# Mutations in an antibody Fv modelled against putative lipocalin-5 1

The target is putative lipocalin-5 1 from Amblyomma triste.

Target sequence (residues cited without a prefix): MRSLLSSTLPGLYFVCLAVKFGCSAGALDFTNAFESFKYFPRGIAIFDEDEDGDLDCLRAKLTKFQNDSATYVWFVKGDPPKRIAVDIQPGPTPDVVVYEMDNDKGHEHKAYFFYIDYNCMLHDFYHNGNRECVMWVQPDIAENLPQICTDKYLEYCNTQKIVYDKDSCSEFMDFD

Starting Fv (heavy chain H: and light chain L:, each numbered sequentially): VH: EVQLQQSGAELVKAGASVKLSCPASGLSSSFPTSHWVKQRPEQGLEWIGRIILSSGKTKFDPKFQGKATITADTSSNTAYLQLSSLTSEDTAVYYCARDADGALLYWGQGTTLTVSS VL: DIQMTQSSSSFSVSLGDRVTITCKATEDIFSLIAWYQQKPGSAPRLLISGASKLETGVPSRFSGSGSGKDYTLSITSLQTEDVATYYCQQYYNVPLTFGGGTKLEIK

Structure prediction before any mutation:
């Protein structure tokens, strides 16, 4: 339990304060964003309603995970699906990673993680010249998001509720 | 309650074809993929293939290409396995199973297929 | 294709033992491995997914661990109902592949 010192003290901060990373009994540890990728070998992206365009039905599959580097392949809606390799390194603090996309070589960016538990990772990233907020979820809960994940999305991304639309993306639930 | 109630045992002549069914009940849309698994007597498990129910897209183990066809009827929430040109090597128990993330959570009871000469 | 090798086809065990079953993949599967228990005449039962996630209703004496290519299923304090055949299965890439199985037998 961490205490919060603020001039604004919402009641939620005093109950079971969720640290930046989720609390877990047992062996799971989400205090470091890069290290948490080992719990997300596959993920489905949830965007706020302002995001649209070329990242439709975004999914990711972990293809490399080493002490100081990782690679995800992003699958974007299409026929055939568009694939983008994203190379990732640990950032200067536990809540940050540095990444480079293979369709934007030579441009390293930082991603700042706001919340991580077993079910969801919430962070920003650069897309089309803007910082955008994204929530990655485990594939088996994409159509029934845990309340804590949607609450954190509203809290950190300052946006209307965005729910994954299974009807528009169901045929792209494939990581192969 | 989730139930995968597979069709009953089959005794079929070598050279013929057979179609096995796996209707599911109590299963939410969170389990979009149906799999088929073969187990010969006193042997291990072999994955045959899977179908994504919403799209009808299939993938197969290469060993079953040309042997197995997998189809589905989304209105009845039923997956089917058709096996062609049956031989004694096709004598086995065939399981259907459903996943949400690749791990096979719900299993049917199995259908025993016996291929006679 | 990814091959899954279980190091032993059978173990002779005693009640109360700690039993460890290992499974090796031919390439990294990023913890996308499941463990199944199968008793004669029955369908397999999912015990563990994601290398270490214990499925609902599975006794806490079962656990899974590992990373990369090497994974283990452990049973602490073996019970009579744990006598069965155990299979690993990778679900990282199609074709999905099972290990050959490990049968537990009481001494």
């Amino acid at each position: 339990m961490r205490s919060l010192l603020s001039s604004t003290l919402p009641g939620l901060y005093f109950v079971c304060l969720a640290v930046k990373f989720g609390c877990s009994a047992g062996a799971l540890d989400f205090t470091n964003a890069f290290e948490s990728f080992k719990y997300f070998p596959r993920g489905i992206a949830i965007f706020d309603e302002d995001e649209d365009g070329d990242l439709d039905c975004l999914r990711a599959k972990l293809t490399k995970f080493q002490n100081d580097s990782a690679t995800y392949v992003w699958f974007v809606k299409g026929d055939p699906p568009k694939r983008i390799a994203v190379d990732i390194q640990p950032g200067p603090t536990p809540d940050v990673v540095v990444y480079e996309m293979d369709n934007d070589k030579g441009h390293e960016h930082k991603a700042y993680f706001f919340y991580i538990d077993y079910n969801c990772m919430l962070h920003d990233f650069y897309h089309n010249g803007n910082r955008e907020c994204v929530m990655w979820v485990q594939p088996d809960i994409a159509e029934n998001l845990p309340q804590i994940c949607t609450d954190k999305y509203l809290e950190y991304c300052n946006t209307q509720k965005i729910v994954y639309d299974k009807d528009s993306c169901s045929e792209f639930m494939d990581f192969d | 309650e989730v139930q995968l109630q597979q069709s009953g045992a089959e005794l079929v002549k070598a050279g013929a074809s057979v179609k096995l069914s796996c209707p599911a009940s109590g299963l939410s849309s969170s389990f979009p993929t149906s799999h088929w698994v073969k187990q010969r007597p006193e042997q291990g498990l072999e994955w045959i293939g899977r179908i994504i129910l919403s799209s009808g897209k299939t993938k197969f183990d290469p060993k079953f290409q040309g042997k197995a066809t997998i189809t589905a009827d989304t209105s009845s929430n039923t997956a089917y396995l058709q096996l062609s040109s049956l031989t004694s090597e096709d004598t086995a128990v065939y399981y259907c199973a459903r996943d949400a993330d690749g791990a096979l959570l719900y299993w049917g009871q199995g259908t025993t297929l016996t291929v006679s000469s | 294709d990814i091959q899954m090798t279980q190091s032993s086809s059978s173990f002779s065990v005693s009640l109360g033992d700690r039993v460890t079953i290992t499974c090796k993949a031919t390439e990294d599967i990023f913890s996308l491995i499941a463990w199944y228990q199968q008793k004669p005449g029955s369908a397999p039962r999912l015990l563990i997914s994601g290398a270490s996630k214990l499925e609902t209703g599975v006794p806490s004496r079962f656990s899974g661990s590992g990373s990369g290519k090497d994974y283990t299923l452990s049973i602490t304090s073996l019970q009579t109902e744990d006598v069965a055949t155990y299979y690993c299965q990778q679900y990282y890439n199609v074709p999905l592949t099972f290990g050959g199985g490990t049968k537990l037998e009481i001494k």

All structures and binding effects described here are inferred by computation rather than observed.

## H:Ser30Val + L:Phe30Trp

Under H:Ser30Val + L:Phe30Trp, the interface is predicted to become much weaker than in the starting design, which remains the baseline. In that design, H:Ser30 in CDR-H1 only grazes Glu143, while L:Phe30 in CDR-L1 lies against the target strand formed by Leu62, Thr63 and Lys64. The mutant has no reliable binding pose, so its contacts are unknown. Valine removes a hydroxyl near a carboxylate and tryptophan may be too broad for the strand surface, but the two effects cannot be separated.

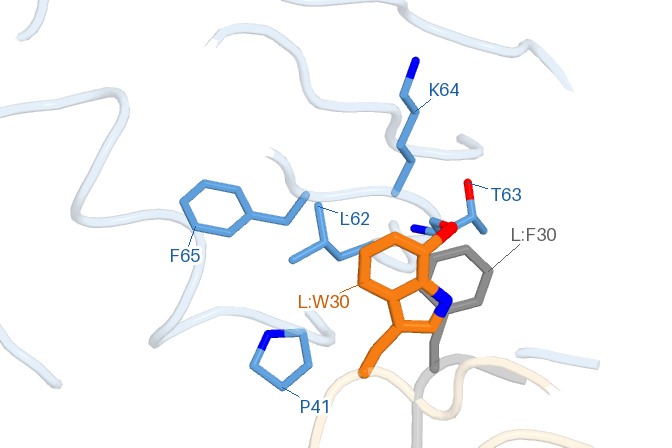
L:Phe30Trp beside Leu62, Thr63 and Lys64, with the old side chain in gray, the new one in orange and target residues in blue. Throughout, dashed lines are the polar contacts of just the one model drawn; the text follows the consensus of the predictions, so the two can differ.

## H:Ser30Thr + L:Tyr92Arg + L:Val94Ile

With H:Ser30Thr + L:Tyr92Arg + L:Val94Ile, the Fv is expected to grip the target far worse, and it cannot be placed with confidence. L:Tyr92 in CDR-L3 normally packs against Lys61, hydrogen-bonds to the Leu62 backbone, and uses its own backbone to bond to Arg42 and Lys61. Arginine would replace the ring with a positive charge beside two basic residues, a plausible cause of the loss. The other mutations each add only a methyl group, near Glu143 and Asp176 respectively, but may contribute.

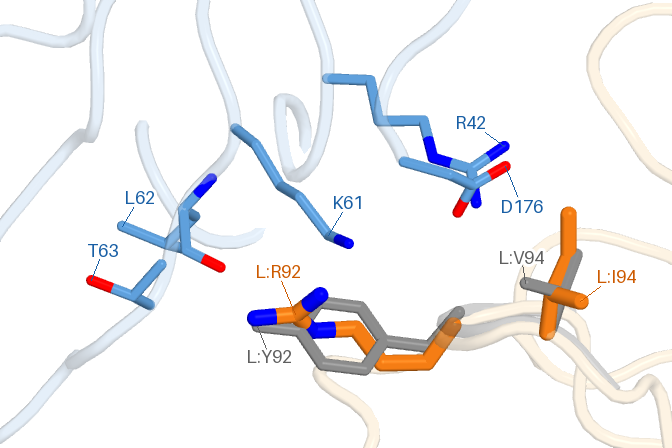
L:Tyr92Arg and L:Val94Ile overlaid on the baseline pose, with Arg42, Lys61, Leu62 and Asp176.

## H:Ala100Leu + H:Asp101Glu + L:Tyr92Met

The combination H:Ala100Leu + H:Asp101Glu + L:Tyr92Met probably binds far more loosely than the baseline, and no dependable pose emerges. In the baseline CDR-H3, H:Ala100 rests on Asp140, and H:Asp101 forms a salt bridge and a backbone hydrogen bond with Arg42 while lying against Pro139 and the like-charged Asp140. Longer side chains could crowd this spot, even though glutamate keeps the charge. Methionine also lacks the ring and hydroxyl that L:Tyr92 presents to the strand.

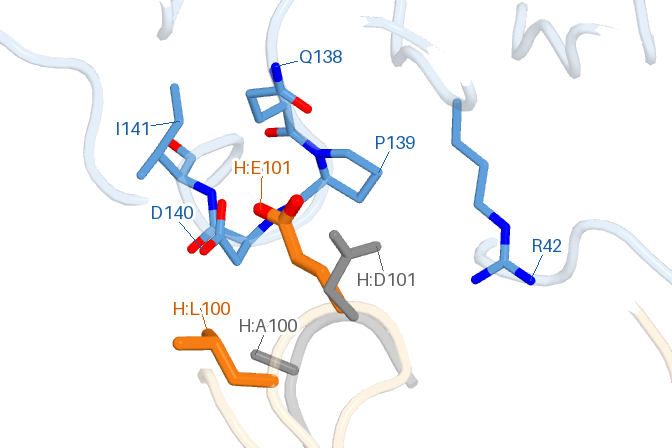
H:Asp101Glu and H:Ala100Leu overlaid on the baseline pose, with Arg42, Pro139 and Asp140.

## H:Ser54Thr + L:Leu32Phe

H:Ser54Thr + L:Leu32Phe appears strongly detrimental to predicted binding and leaves the pose undetermined. H:Ser54 in CDR-H2 makes only glancing contact with Ser170 and Glu171, whereas L:Leu32 in CDR-L1 sits against Pro41 and Arg42. A rigid phenyl ring may not fit the space that leucine occupies, although an effect of the branched threonine is not excluded.

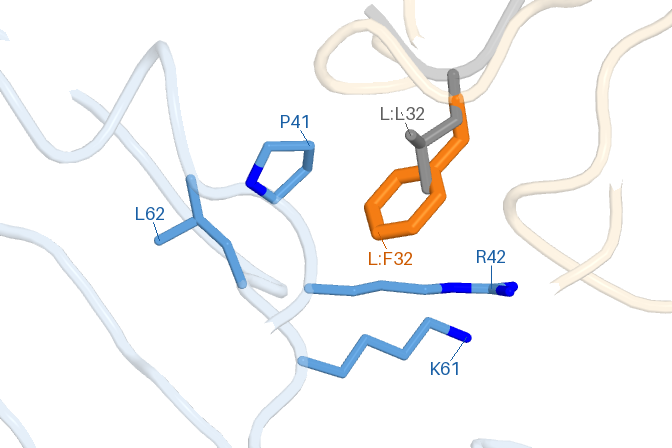
L:Leu32Phe with Pro41, Arg42, Lys61 and Leu62.

## H:Ile52Lys + L:Leu32Val

Introduced into the binder, H:Ile52Lys + L:Leu32Val improves the computed affinity, and this mutant becomes the baseline. H:Ile52 in CDR-H2 packs against Asp174, whereas the lysine hydrogen-bonds to the Ser170 backbone. A flexible amine plausibly suits this acidic loop better than a hydrocarbon does. The shorter L:Val32 keeps Pro41 but loses Arg42, against which L:Tyr91 now packs.

Elsewhere, H:Ser30 settles against Glu143, while the H:Ser29 hydrogen bond to Glu143 and the H:Arg50 salt bridge to Asp174 disappear. This comparison does not show which mutation supplies the gain.

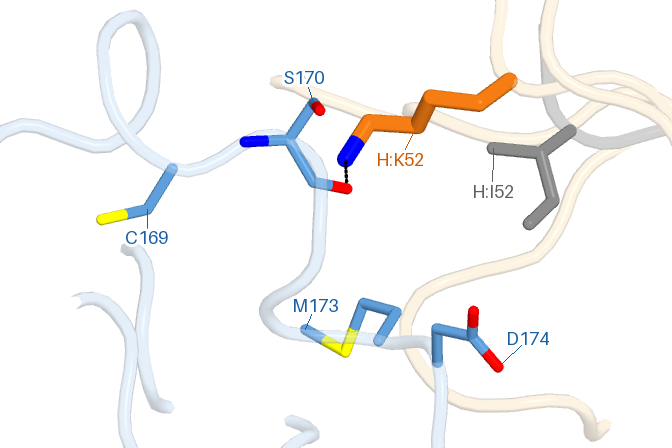
H:Ile52Lys with Cys169, Ser170, Met173 and Asp174.

## H:Ser54His + L:Tyr91Trp

With H:Ser54His + L:Tyr91Trp in place, the model suggests much poorer binding and offers no trustworthy pose. In the baseline, H:Ser54 just reaches Ser170, and L:Tyr91 in CDR-L3 lies against Arg42. Tryptophan often pairs well with arginine, but its larger ring may not be accommodated here. Histidine adds bulk at the same time, so either mutation could be responsible.

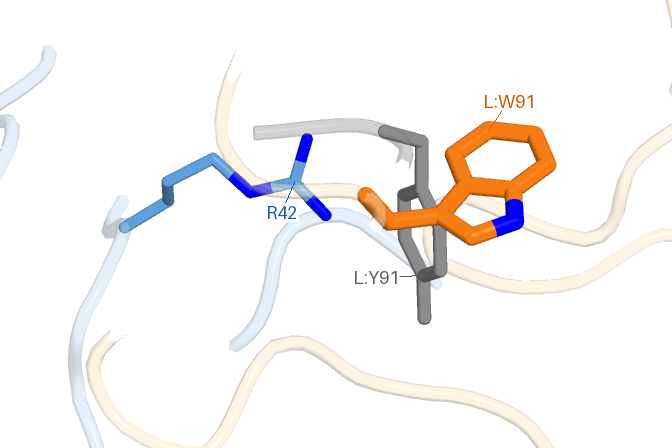
L:Tyr91Trp beside Arg42.

## H:Ala100Tyr + H:Asp101Leu

Under H:Ala100Tyr + H:Asp101Leu, the modelled interface becomes much weaker, with no well-defined pose. Leucine removes the H:Asp101 charge that pairs with Arg42, and any relief of repulsion from Asp140 is not enough to rescue the mutant. Tyrosine places a large ring where H:Ala100 only brushes Pro139 and Met173. Lost charge pairing and crowding are both possible explanations.

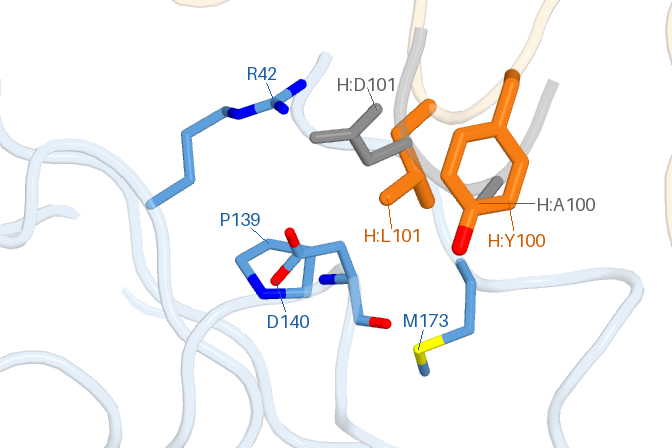
H:Asp101Leu and H:Ala100Tyr with Arg42, Pro139, Asp140 and Met173.

## H:Ala103Arg

With H:Ala103Arg, the Fv is predicted to grip the target better, and the mutation joins the baseline. H:Ala103 in CDR-H3 has no persistent target contact, and the arginine only skims Asp140, so direct contact explains little. Added positive charge near an acidic surface may help at longer range.

Elsewhere, H:Arg50 regains its salt bridge to Asp174 and H:Lys57 forms one with Asp79. H:Ser30 no longer packs against Glu143, though it hydrogen-bonds to it, and H:Lys52 leaves the Ser170 backbone and lies against Asp174.

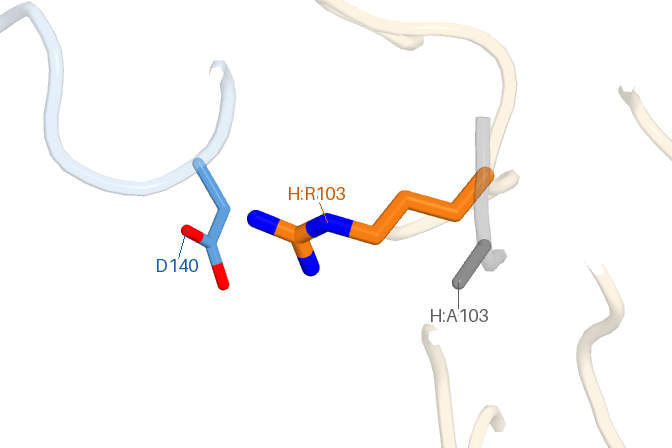
H:Ala103Arg near Asp140.

## H:Lys52Ile + H:Arg103Ala

The double reversion H:Lys52Ile + H:Arg103Ala probably binds much more loosely than the baseline. Isoleucine packs against Asp174 as the lysine does, alanine gives up the faint contact with Asp140, and L:Val32 loses the contact with Arg42 that it has in the baseline. These small differences hardly account for so large a drop, which may instead reflect the removal of two positive charges facing acidic loops. The mutant is the starting design with only L:Leu32Val, so that mutation alone does not reproduce the accumulated gain.

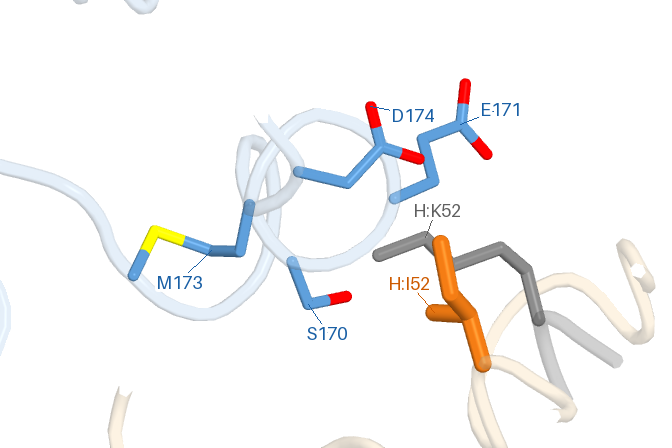
H:Lys52Ile with Ser170, Glu171, Met173 and Asp174.

## H:Ser30Leu + H:Ala100Thr + L:Tyr92Pro

H:Ser30Leu + H:Ala100Thr + L:Tyr92Pro appears highly detrimental to computed binding, and no credible pose is found. Leucine cannot make the H:Ser30 hydrogen bond to Glu143, and threonine enlarges a residue that lies just within reach of Met173. Proline removes the L:Tyr92 side chain from Lys61 and Leu62, and it also constrains a backbone that hydrogen-bonds to Lys61. It is the most drastic change chemically, but its effect is not isolated.

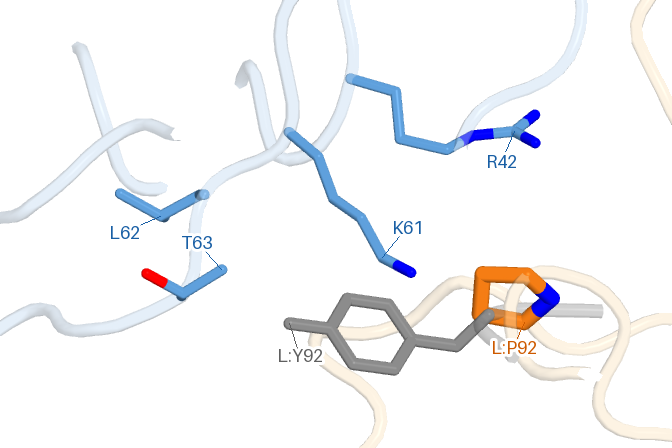
L:Tyr92Pro overlaid on the baseline pose, with Arg42, Lys61, Leu62 and Thr63.

## H:Ser28Thr + H:Ser30His + H:Arg50Gly

Introduced together, H:Ser28Thr + H:Ser30His + H:Arg50Gly give a greatly improved predicted affinity, and all three enter the baseline. H:His30 keeps the hydrogen bond to Glu143 and adds packing against it, while position H:28 has no lasting contact before or after. Glycine at H:50 gives up the arginine's salt bridges to Asp174 and Asp176 and lies at the edge of Phe172.

The pose shifts. H:Pro32 now packs against Lys166, and H:Thr33 packs against Phe172 and hydrogen-bonds to its backbone, while the salt bridges from H:Lys57 to Asp79 and from H:Asp101 to Arg42 are lost. Removing the long arginine may let the target loop bearing Phe172 settle closer to the heavy chain, although no single mutation can be credited.

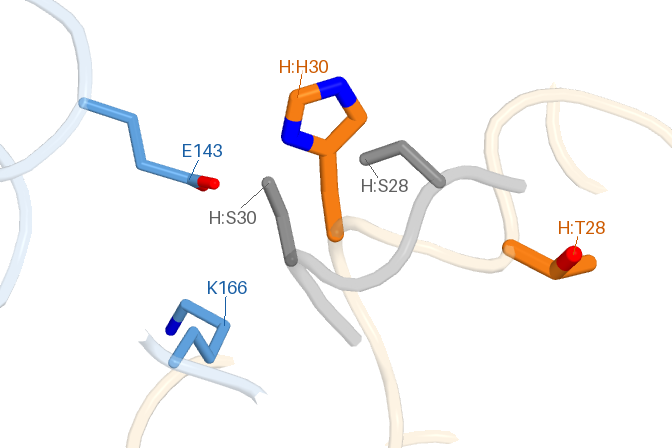
H:Ser30His and H:Ser28Thr with Glu143 and Lys166.

## H:Ser54Tyr

With H:Ser54Tyr in place, the Fv is expected to bind far worse. In the current baseline, H:Ser54 hydrogen-bonds to the Asp167 backbone, whereas the tyrosine makes only marginal contact with Ser170 and Glu171. The pose moves, detaching H:Thr33 from Phe172 and H:His35 from Met173. Salt bridges gained from H:Lys52 to Asp174 and from H:Asp101 to Arg42 do not compensate. The close approach of this loop seems to need a small residue at H:54, a reading consistent with the earlier threonine and histidine mutants.

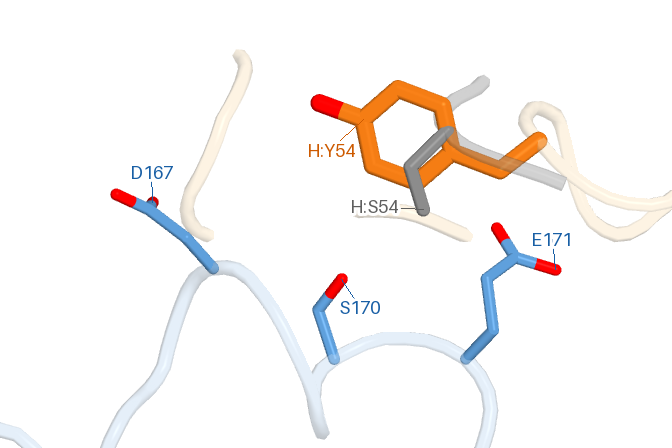
H:Ser54Tyr with Asp167, Ser170 and Glu171.

## H:Thr33Ile + H:Lys52Ile

Under H:Thr33Ile + H:Lys52Ile, the computed interface becomes much weaker. H:Ile33 still packs against Phe172 but has no hydroxyl to bond to its backbone. In the baseline, H:Lys52 hydrogen-bonds to the backbones of Lys166, Asp167 and Ser170 and to the Ser170 side chain, whereas isoleucine merely packs against Ser170, Glu171 and Phe172.

The pose shifts, breaking the H:His30 bond to Glu143, the H:Pro32 contact with Lys166 and the H:Ser55 bond to the Glu171 backbone. H:Asp101 and H:Arg103 gain salt bridges to Arg42 and Asp140, respectively, without restoring predicted binding. The loop appears to need polar partners as well as packing.

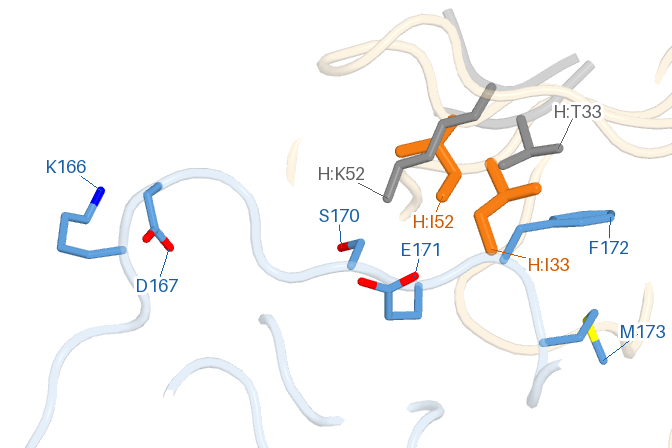
H:Lys52Ile and H:Thr33Ile with Lys166, Asp167, Ser170, Glu171 and Phe172.

## H:Lys57Arg + L:Tyr92Leu

With H:Lys57Arg + L:Tyr92Leu, the Fv is modelled to grip the target far worse, and its placement is uncertain. H:Lys57 in CDR-H2 lies against Glu171, and arginine preserves its charge. Leucine departs further from the original, offering neither the L:Tyr92 ring for Lys61 nor its hydroxyl for the Leu62 backbone. It is the likelier cause, though it is not tested alone.

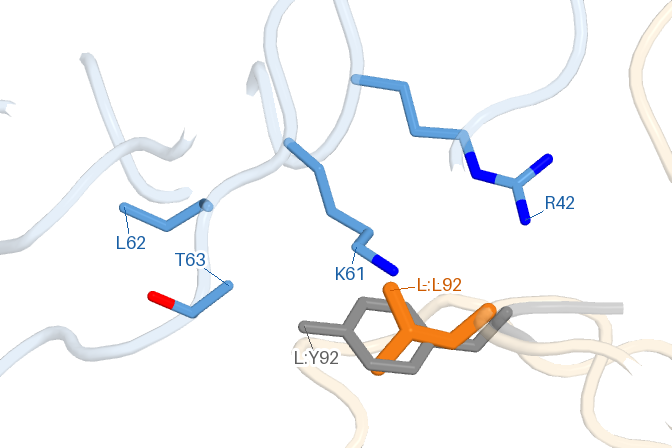
L:Tyr92Leu with Arg42, Lys61, Leu62 and Thr63.

## L:Tyr91Asp + L:Tyr92Arg + L:Val94Pro

The combination L:Tyr91Asp + L:Tyr92Arg + L:Val94Pro probably binds far more loosely than the baseline and yields no reliable pose. It removes the CDR-L3 rings that meet Arg42 and Lys61, and it replaces the valine that packs against Phe172 and Asp176. Aspartate could in principle pair with Arg42, but the lost aromatic packing, the added charge near Lys61 or a loop distorted by proline may outweigh this.

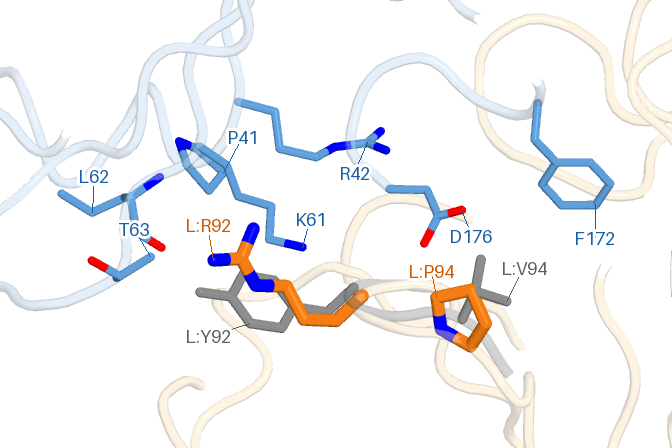
L:Tyr92Arg and L:Val94Pro overlaid on the baseline pose, with Arg42, Lys61, Leu62, Phe172 and Asp176.

## H:Pro32Leu

H:Pro32Leu appears severely detrimental to predicted binding. The proline in CDR-H1 packs against Lys166, whereas leucine finds no stable partner. The pose shifts, and H:Thr33 loses its bond to the Phe172 backbone, H:His35 its contact with Met173, and H:Lys52 its bond to the Lys166 backbone. H:Phe31 gains contact with Glu143, but H:Asp101 moves close to the like-charged Asp140. These widespread changes suggest that proline holds CDR-H1 in a shape that supports neighbouring contacts.

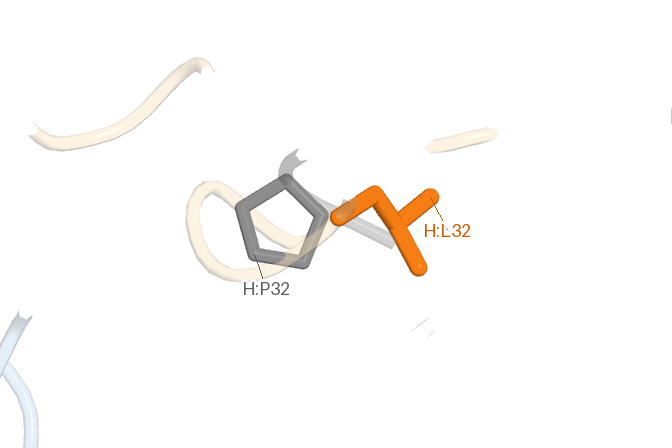
H:Pro32Leu, with the baseline binder overlaid on the mutant's pose and no target residue near enough to be drawn.

## Final design and target preferences

The best design carries H:Ser28Thr + H:Ser30His + H:Arg50Gly + H:Ile52Lys + H:Ala103Arg + L:Leu32Val. It is predicted to bind far better than the starting Fv, with a confidently modelled interface.

Final sequence: VH: EVQLQQSGAELVKAGASVKLSCPASGLTSHFPTSHWVKQRPEQGLEWIGGIKLSSGKTKFDPKFQGKATITADTSSNTAYLQLSSLTSEDTAVYYCARDADGRLLYWGQGTTLTVSS VL: DIQMTQSSSSFSVSLGDRVTITCKATEDIFSVIAWYQQKPGSAPRLLISGASKLETGVPSRFSGSGSGKDYTLSITSLQTEDVATYYCQQYYNVPLTFGGGTKLEIK

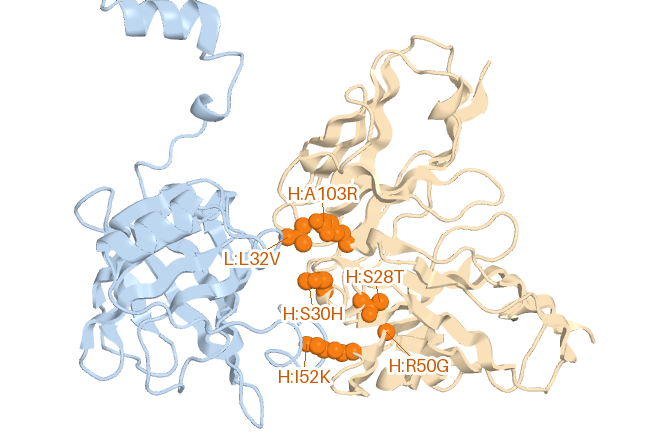
The whole final complex, with the target in pale blue, the binder in pale orange and the side chains that differ from the start as orange spheres.

The predictions favor a heavy chain that closely follows the target loop from Lys166 to Asp176 and hydrogen-bonds to its backbone. This calls for lysine at H:52, small hydroxyl-bearing residues at H:33, H:54 and H:55, and proline at H:32. Histidine at H:30 suits Glu143, and glycine at H:50 may make room for Phe172. Positive charge near the acidic residues also seems useful, as with H:Arg103 near Asp140 and the H:Lys59 salt bridge to Asp176. H:Asp101 pairs with Lys166 and keeps its backbone bond to Arg42, though it lies near the like-charged Asp174.

On the light chain, the predictions favor keeping the aromatic residues: L:Phe30 against Leu62 to Lys64, L:Tyr91 against Arg42, and L:Tyr92 against Lys61 and Leu62. Every mutant that replaces one of them fares much worse, although each carries other mutations too. Compact valines at L:32 and L:94 pack against Pro41 and Phe172, respectively, while L:Asn93 hydrogen-bonds to Lys61 and L:Lys53 pairs with Asp140.

The models disfavor bulk at H:54 and leucine in place of H:Pro32. Less directly, they argue against hydrophobic replacements at H:30, H:33 and H:52 and against larger residues at H:100 and L:32. They also caution against trading the fit to the Phe172 loop for salt bridges, since the mutants that make this trade are predicted to bind much more weakly.